Student: The target is a protein tyrosine phosphatase from Bifidobacterium, with this sequence: MHILFVCTGNISRSPMAEILAPHIFNEPSLEFSSAGTHGLHDYAISWKAERLLQRNHISQMTVDAFRSRRLTAAIAAAVA

The starting design is a 94-residue minibinder: SKEAEKKFDEALEKAKDMKDEDPDMANAFKDLLKALKIFNSLFSLGMAEVAKELAKKGLNGTMRVESPDGDLTVDIDIVDGNFIIYFKEHDVDQ

Structure prediction before any mutation:
Amino acid sequence: MHILFVCTGNISRSPMAEILAPHIFNEPSLEFSSAGTHGLHDYAISWKAERLLQRNHISQMTVDAFRSRRLTAAIAAAVA
Amino acid sequence: SKEAEKKFDEALEKAKDMKDEDPDMANAFKDLLKALKIFNSLFSLGMAEVAKELAKKGLNGTMRVESPDGDLTVDIDIVDGNFIIYFKEHDVDQ
Repeated sequence: MHILFVCTGNISRSPMAEILAPHIFNEPSLEFSSAGTHGLHDYAISWKAERLLQRNHISQMTVDAFRSRRLTAAIAAAVA
Repeated sequence: SKEAEKKFDEALEKAKDMKDEDPDMANAFKDLLKALKIFNSLFSLGMAEVAKELAKKGLNGTMRVESPDGDLTVDIDIVDGNFIIYFKEHDVDQ
């Protein structure tokens, strides 16, 4: 079962949701991803979101691995 | 479930440290955590089973969750047993 988080740019809210959800949800079978309706391609998470994740003990490796993407029909279909 | 609530409360407390520094981002983060808490509660109440039943019938679902403050609106699509969650924009970051 998959949960896709969507915001505008995919550099702040939806990346934070994707990264935090596995640490907050108790269900190990849930998979999480994110995209932006007007998302940038292959950008790092915003520095403000990065700082909030670091304050919540998310590793720098996890933060650095994130890359933004635009929501497409293929992405929406892949979660189905 | 009580452990998930504890994790949410702890994350909310840490967001308060940012309030004086960047109040718009702190509010966006708090709203994000509240949305995740509501969604986790829905799963504890059987939303996963609802999504599976809709998929068996070839049906899609939609819903909208609004905060009492009106600052958070979340649209949710249920498609083939999976969830797509749309965060409505606040002018914080792209």

How does it sit on the target?

Tutor: Binder residues 83 to 87 pair, backbone to backbone, with the target strand running from His2 to Val6. The binder's second helix lays Met25, Phe29, Leu32, Leu36 and Phe39 across a hydrophobic surface that includes target Met16, Leu20, Phe25 and Leu52. At the edges, binder Glu21, Asp22 and Glu89 form salt bridges. All structures and binding outcomes here are computer predictions, not measurements.

Student: If we swap in Gln94Ser as the first step, does the binder hold onto the target any differently?

Tutor: Not really; the prediction is much as before. The terminal glutamine has no stable partner, and serine only grazes the target loop around Gly9. Binder Glu89 also loses its hydrogen bond to target Thr8. The start remains our working design.

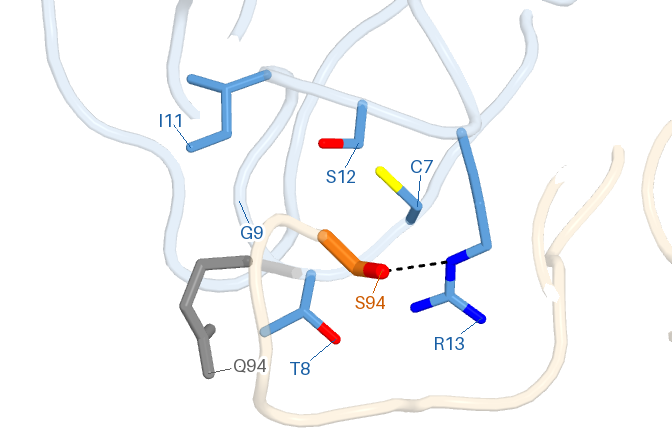
Gln94Ser, with the old side chain gray, the new one orange, and target residues including Cys7, Thr8, Gly9 and Arg13 blue. Dashes in these pictures mark polar contacts in a single prediction; some don't hold up in repeat predictions, and the text doesn't count them.

Student: Is Phe43Leu + Lys88Pro likely to strengthen binding?

Tutor: Yes, likely, and both edits enter the working design. In the second helix, leucine gives up phenylalanine's packing against target Met1 and Ile3 and just brushes Leu30. Proline keeps the backbone hydrogen bond to target Arg13. Nearby, binder Phe87 gains target Arg13 and Ser14, while binder Glu89 trades its salt bridge for a hydrogen bond to target Thr37. Proline may stiffen this loop usefully, but neither edit is tested alone.

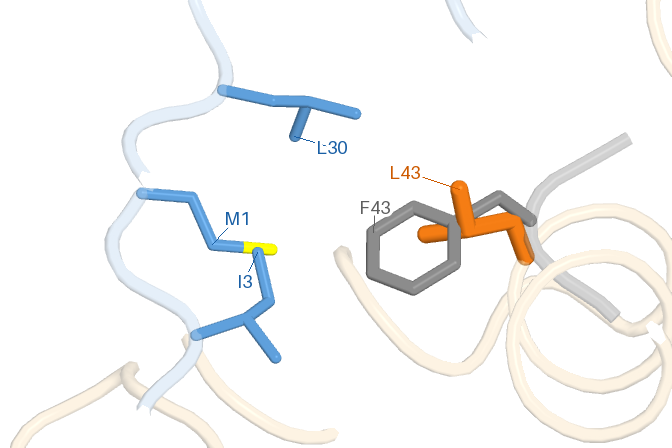
Phe43Leu beside target Met1, Ile3 and Leu30.

Student: Briefly: Ala4Trp + Ala11Thr and binding?

Tutor: No predicted effect, so neither is kept. In the first helix, tryptophan rests on target Ile24, which alanine only skims, and position 11 hardly reaches target Asn56 either way. The added bulk brings no evident return.

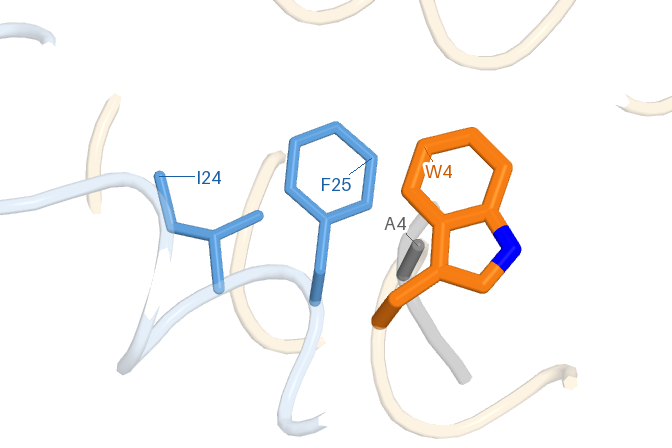
Ala4Trp beside target Ile24 and Phe25.

Student: Is the Asp80Asn variant a weaker or stronger partner for the target?

Tutor: Apparently neither, in the model, and Asp80 stays. Acid and amide both lie against target Ala80, so the charge on this binder loop residue seems unimportant.

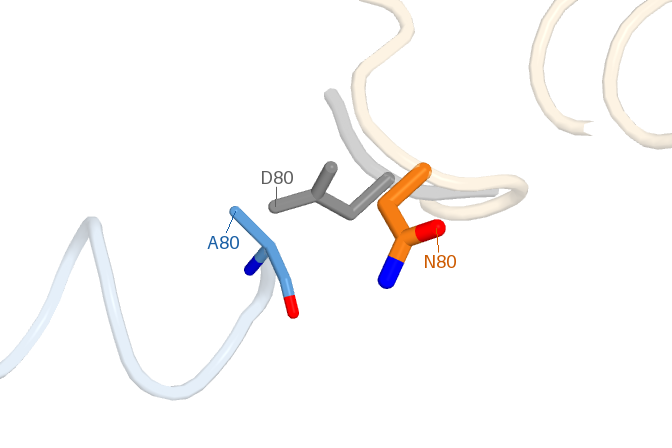
Binder Asp80Asn next to target Ala80.

Student: If we swap in Phe8Ile + Leu32Val, does the hold change?

Tutor: Yes, it is predicted to hold on better, and this becomes the working design. Isoleucine preserves the first helix's contact with target Ile24. In the second helix, valine keeps target Met16 and Ala17 but exchanges Leu20 for Arg13. Binder Ala4 now meets target Ile24, although binder Glu21 loses its salt bridge to target Arg51. Smaller hydrophobic side chains may let the helices settle more snugly; the credit belongs to the pair.

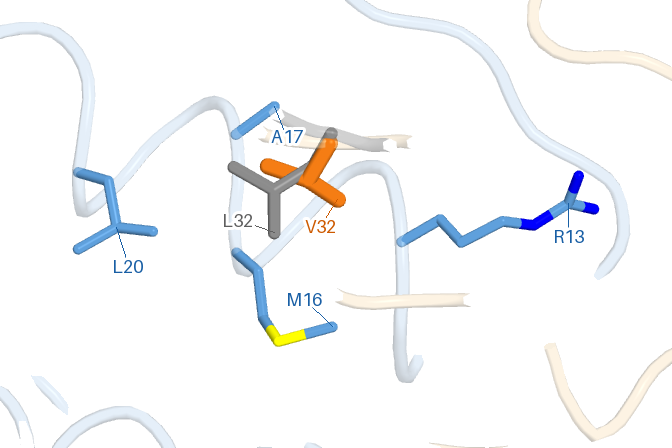
Leu32Val among target Arg13, Met16, Ala17 and Leu20.

Student: Is Phe29Arg + Phe87Gln likely to strengthen binding?

Tutor: No, it probably weakens it greatly, and both are discarded. Binder Phe29 covers target Leu20 and Leu52, whereas arginine scarcely reaches Leu20. Binder Phe87 nestles among target Phe5, Cys7, Arg13, Ser14 and Ala17; glutamine loses that packing and the backbone bond to target Val6. The whole binder shifts. Polar groups are presumably poor substitutes for rings on these largely nonpolar patches.

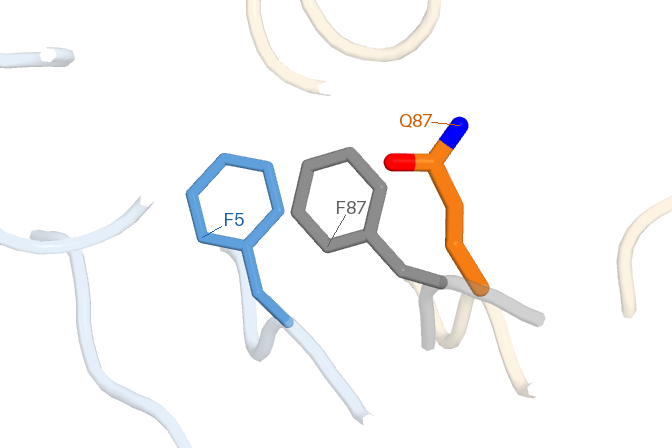
Phe87Gln near target Phe5, with the old binder laid onto the new pose.

Student: Briefly: Lys14Gly + Phe83Tyr and binding?

Tutor: No effect is predicted, and the working design stands. Position 14, in the first helix, has no lasting contact before or after this step. On the binder's strand, tyrosine reproduces phenylalanine's packing with target Met1 and Ile3 and its backbone bonds to His2 and Leu4, so the hydroxyl seems tolerated.

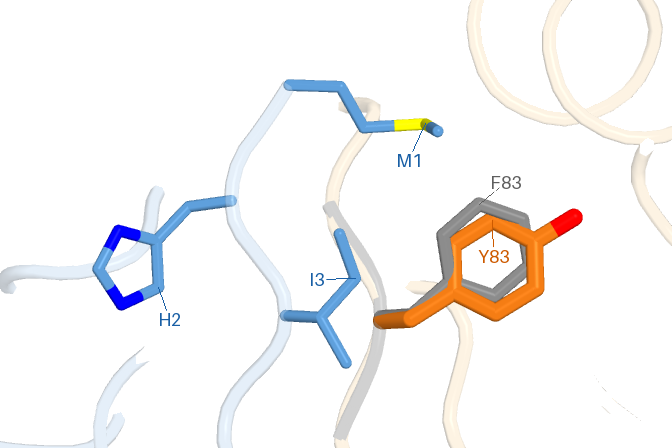
Phe83Tyr against target Met1, His2 and Ile3.

Student: Is the Ala26Val variant a weaker or stronger partner?

Tutor: Stronger, it appears from the prediction, so Val26 is carried forward. Alanine at this second-helix position makes no steady contact, and even valine only grazes target Leu52. The adjoining binder loop changes more: Asp20 gains a salt bridge to target Arg55, and Glu21 regains one to target Arg51. Binder Glu21 also meets target Leu52 as binder Met18 leaves it. Valine may therefore help indirectly, by positioning the acidic loop.

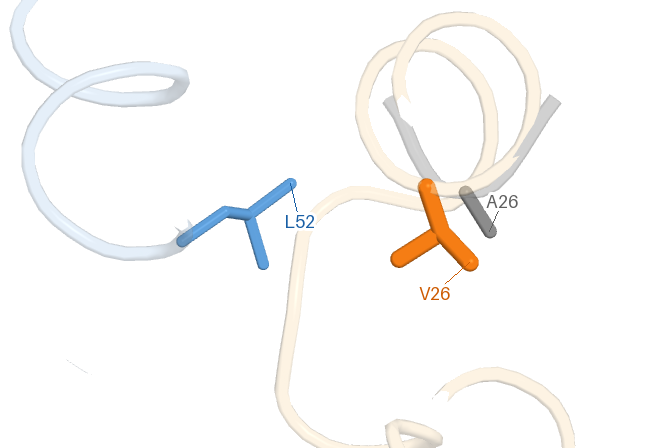
Ala26Val near target Leu52.

Student: With Asp20Tyr + Val32Trp swapped in, does the binder hold on any differently?

Tutor: Yes, its predicted hold drops sharply, so we keep neither. Tyrosine forfeits the salt bridge to target Arg55. Tryptophan keeps target Met16 and Ala17 and reaches Leu20 and Ile24, but binder Phe29 loses target Met16 and Leu20, and binder Phe87 loses target Ala17. The large ring plausibly crowds out its neighbours, though the lost charge may contribute too.

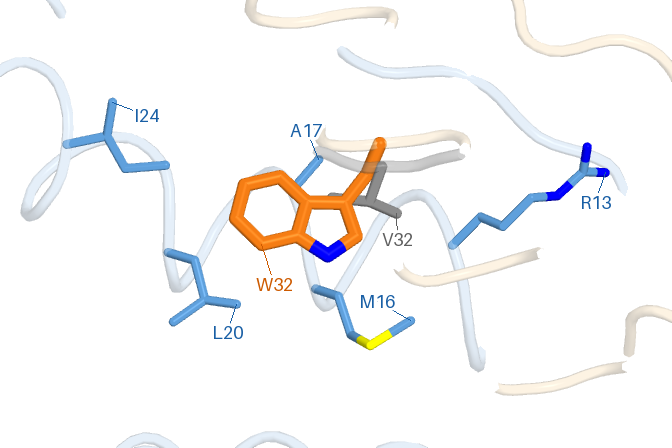
Val32Trp among target Arg13, Met16, Ala17, Leu20 and Ile24.

Student: Is Tyr86Trp likely to strengthen binding?

Tutor: No, it is probably neutral, and Tyr86 stays. Tyrosine on the binder's strand touches target Val6, and tryptophan adds Thr37 and Leu71. The contacts don't explain why that wider reach earns nothing.

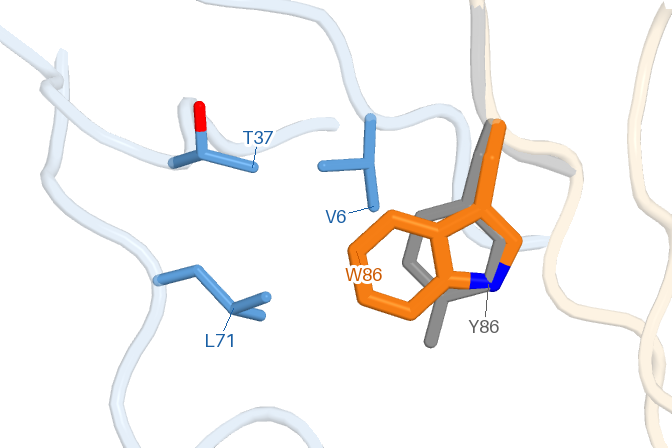
Tyr86Trp with target Val6, Thr37 and Leu71.

Student: Briefly: Phe29Arg + Asp93Gly and binding?

Tutor: The pair impairs predicted binding and is dropped. Binder Phe29 spans target Met16, Leu20, Leu52 and Asn56, of which arginine retains only Leu52. In the binder's tail, glycine replaces a backbone bond to target Ser12 with one to Gly9, while binder Gln94 picks up target Ser12. Lost hydrophobic packing seems the likelier cause, since both steps containing Arg29 suffer, but neither isolates it.

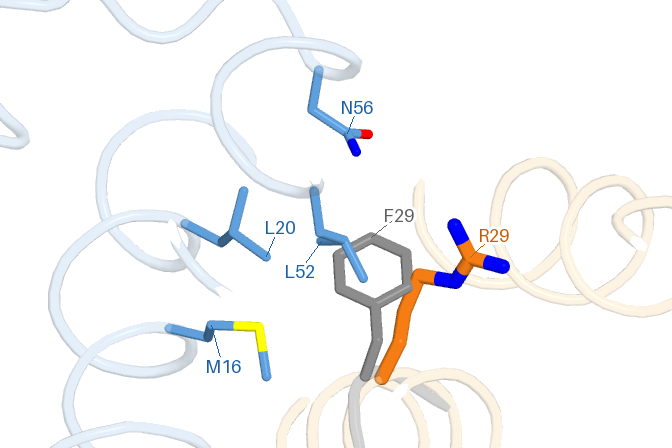
Phe29Arg facing target Met16, Leu20, Leu52 and Asn56.

Student: Does Asp20Glu + Ala48Met make a weaker or stronger partner?

Tutor: Apparently neither, as modelled, so nothing changes. Glutamate preserves the loop's salt bridge to target Arg55, as one might expect of another acid. Methionine, in the third helix, keeps target Met1 and adds Leu30 without evident benefit.

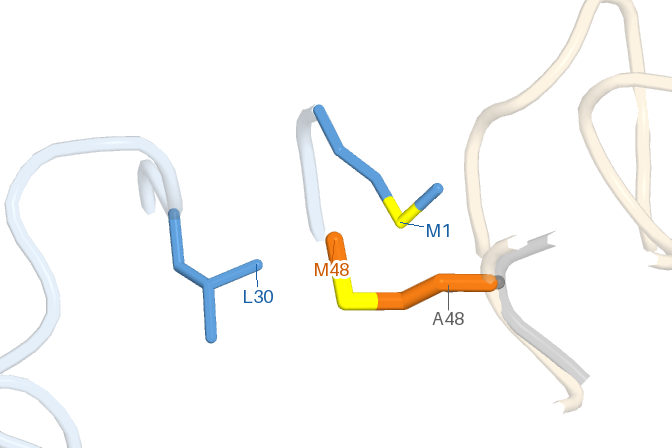
Ala48Met beside target Met1 and Leu30.

Student: If we swap in Asp80Ser, is the hold any different?

Tutor: Not really; it is computed to be about the same, and the edit is left out. Serine still lies against target Ala80 and adds a hydrogen bond to the backbone of Val79, with some extra packing elsewhere. Such a bond may merely replace one to water.

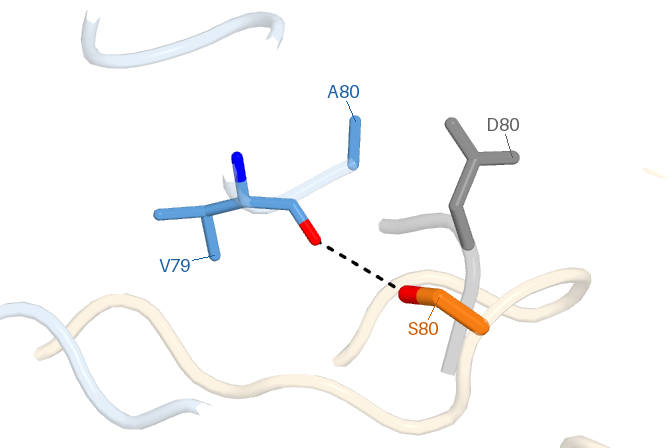
Binder Asp80Ser next to target Val79 and Ala80.

Student: Is Phe87Trp + His90Gln likely to strengthen binding?

Tutor: No, it probably weakens it, so the working design is unchanged. Tryptophan keeps most of phenylalanine's partners and the backbone bond to target Val6. Glutamine, however, loses histidine's backbone bond to target Thr8 and its packing against Arg13. Binder Pro88 and Glu89 lose their hydrogen bonds to the target as well. Either the larger ring or the missing histidine could be unsettling this loop.

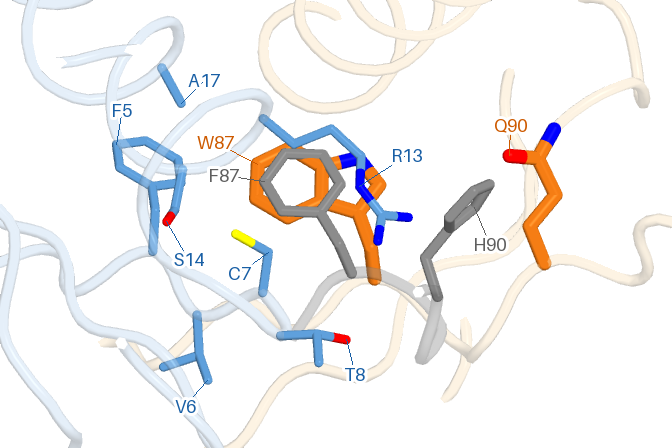
Phe87Trp + His90Gln among target residues including Phe5, Val6, Thr8, Arg13 and Ala17.

Student: Briefly: Lys7Glu + Asn40Gln and binding?

Tutor: No effect is expected, and neither is adopted. In the first helix, glutamate loses lysine's hydrogen bond to the backbone of target His23 but still leans on Ile24. In the second, either amide rests on target Phe25. That hydrogen bond looks dispensable.

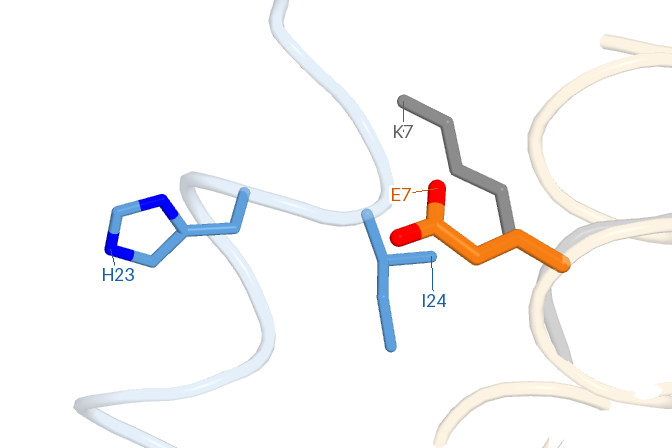
Lys7Glu beside target His23 and Ile24.

Student: Is the Asp80Asn + His90Ser variant a weaker or stronger partner?

Tutor: Neither, by the prediction, so it is set aside. Asparagine again keeps target Ala80. Serine gives up packing against target Arg13 but retains the backbone bond to Thr8, while binder Asp93 loses its bond to target Ser12. Histidine itself thus seems optional; the loop's backbone placement may matter more.

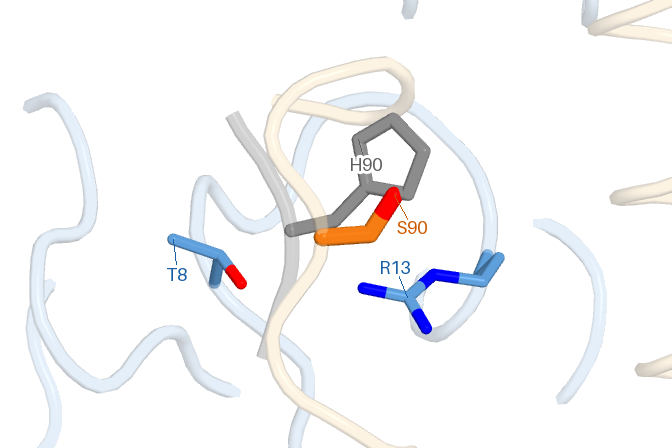
His90Ser near target Thr8 and Arg13.

Student: If we swap in Ala4Met + Gly81Tyr, does the binder hold on differently?

Tutor: Not really; the modelled hold is as before, and neither is kept. Methionine touches target Ile24 and Phe25, as alanine already does. Tyrosine, in the loop before the binder's pairing strand, makes fuller contact with target Met1 than glycine, but binder Lys7 loses target His23 and Ile24. Gains and losses may cancel.

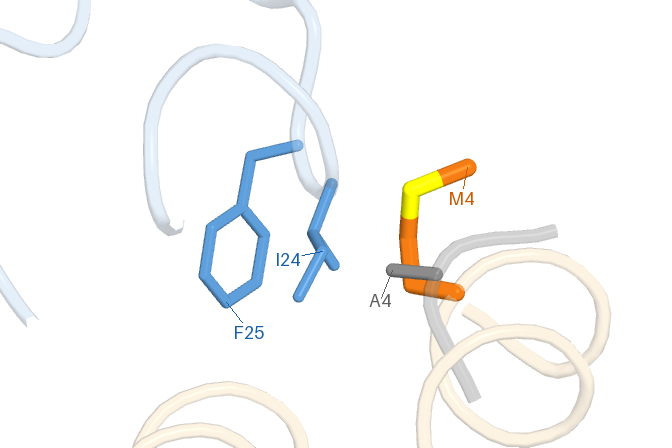
Ala4Met beside target Ile24 and Phe25.

Student: Which design ranks highest overall?

Tutor: The one carrying Phe8Ile + Ala26Val + Leu32Val + Phe43Leu + Lys88Pro. Its predicted binding is far better than the start's, and its interface is modelled with confidence.

Its sequence is: SKEAEKKIDEALEKAKDMKDEDPDMVNAFKDVLKALKIFNSLLSLGMAEVAKELAKKGLNGTMRVESPDGDLTVDIDIVDGNFIIYFPEHDVDQ

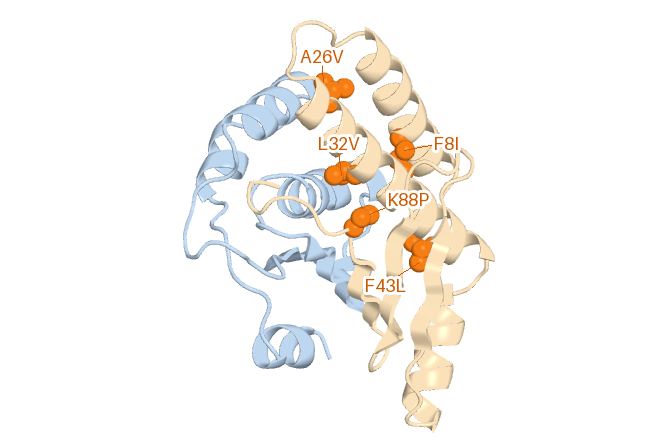
The final complex, with the target pale blue, the binder pale orange, and side chains that differ from the start as orange spheres.

Student: What does this target want from a binder, then?

Tutor: The predictions favor a strand paired with the target's first strand, beside a closely fitting hydrophobic helix. Binder Phe83, Ile85 and Phe87 cover target Met1, Ile3 and Phe5, with tyrosine also acceptable at 83. On the helix, they favor phenylalanine at 29 against target Met16, Leu20 and Leu52, and compact valines at 26 and 32. Binder Met25, Leu36 and Phe39 extend that surface, though no step tests them.

Around this core, they favor acids at binder positions 20 to 22 facing target Lys48, Arg51 and Arg55, and a loop at 88 to 90 that keeps its backbone bonds to target Thr8 and Arg13. Binder Ile8, Val32, Leu43 and Pro88 are supported only as members of pairs.

The things to avoid, also inferred from paired edits, are polar replacements for the rings at binder positions 29 and 87, and tryptophan at 32 or 87. Extra bulk at 4, 48, 81 or 86 is tolerated but brings no predicted gain, so a side chain's fit with its neighbours seems to matter more than how much of the target it touches.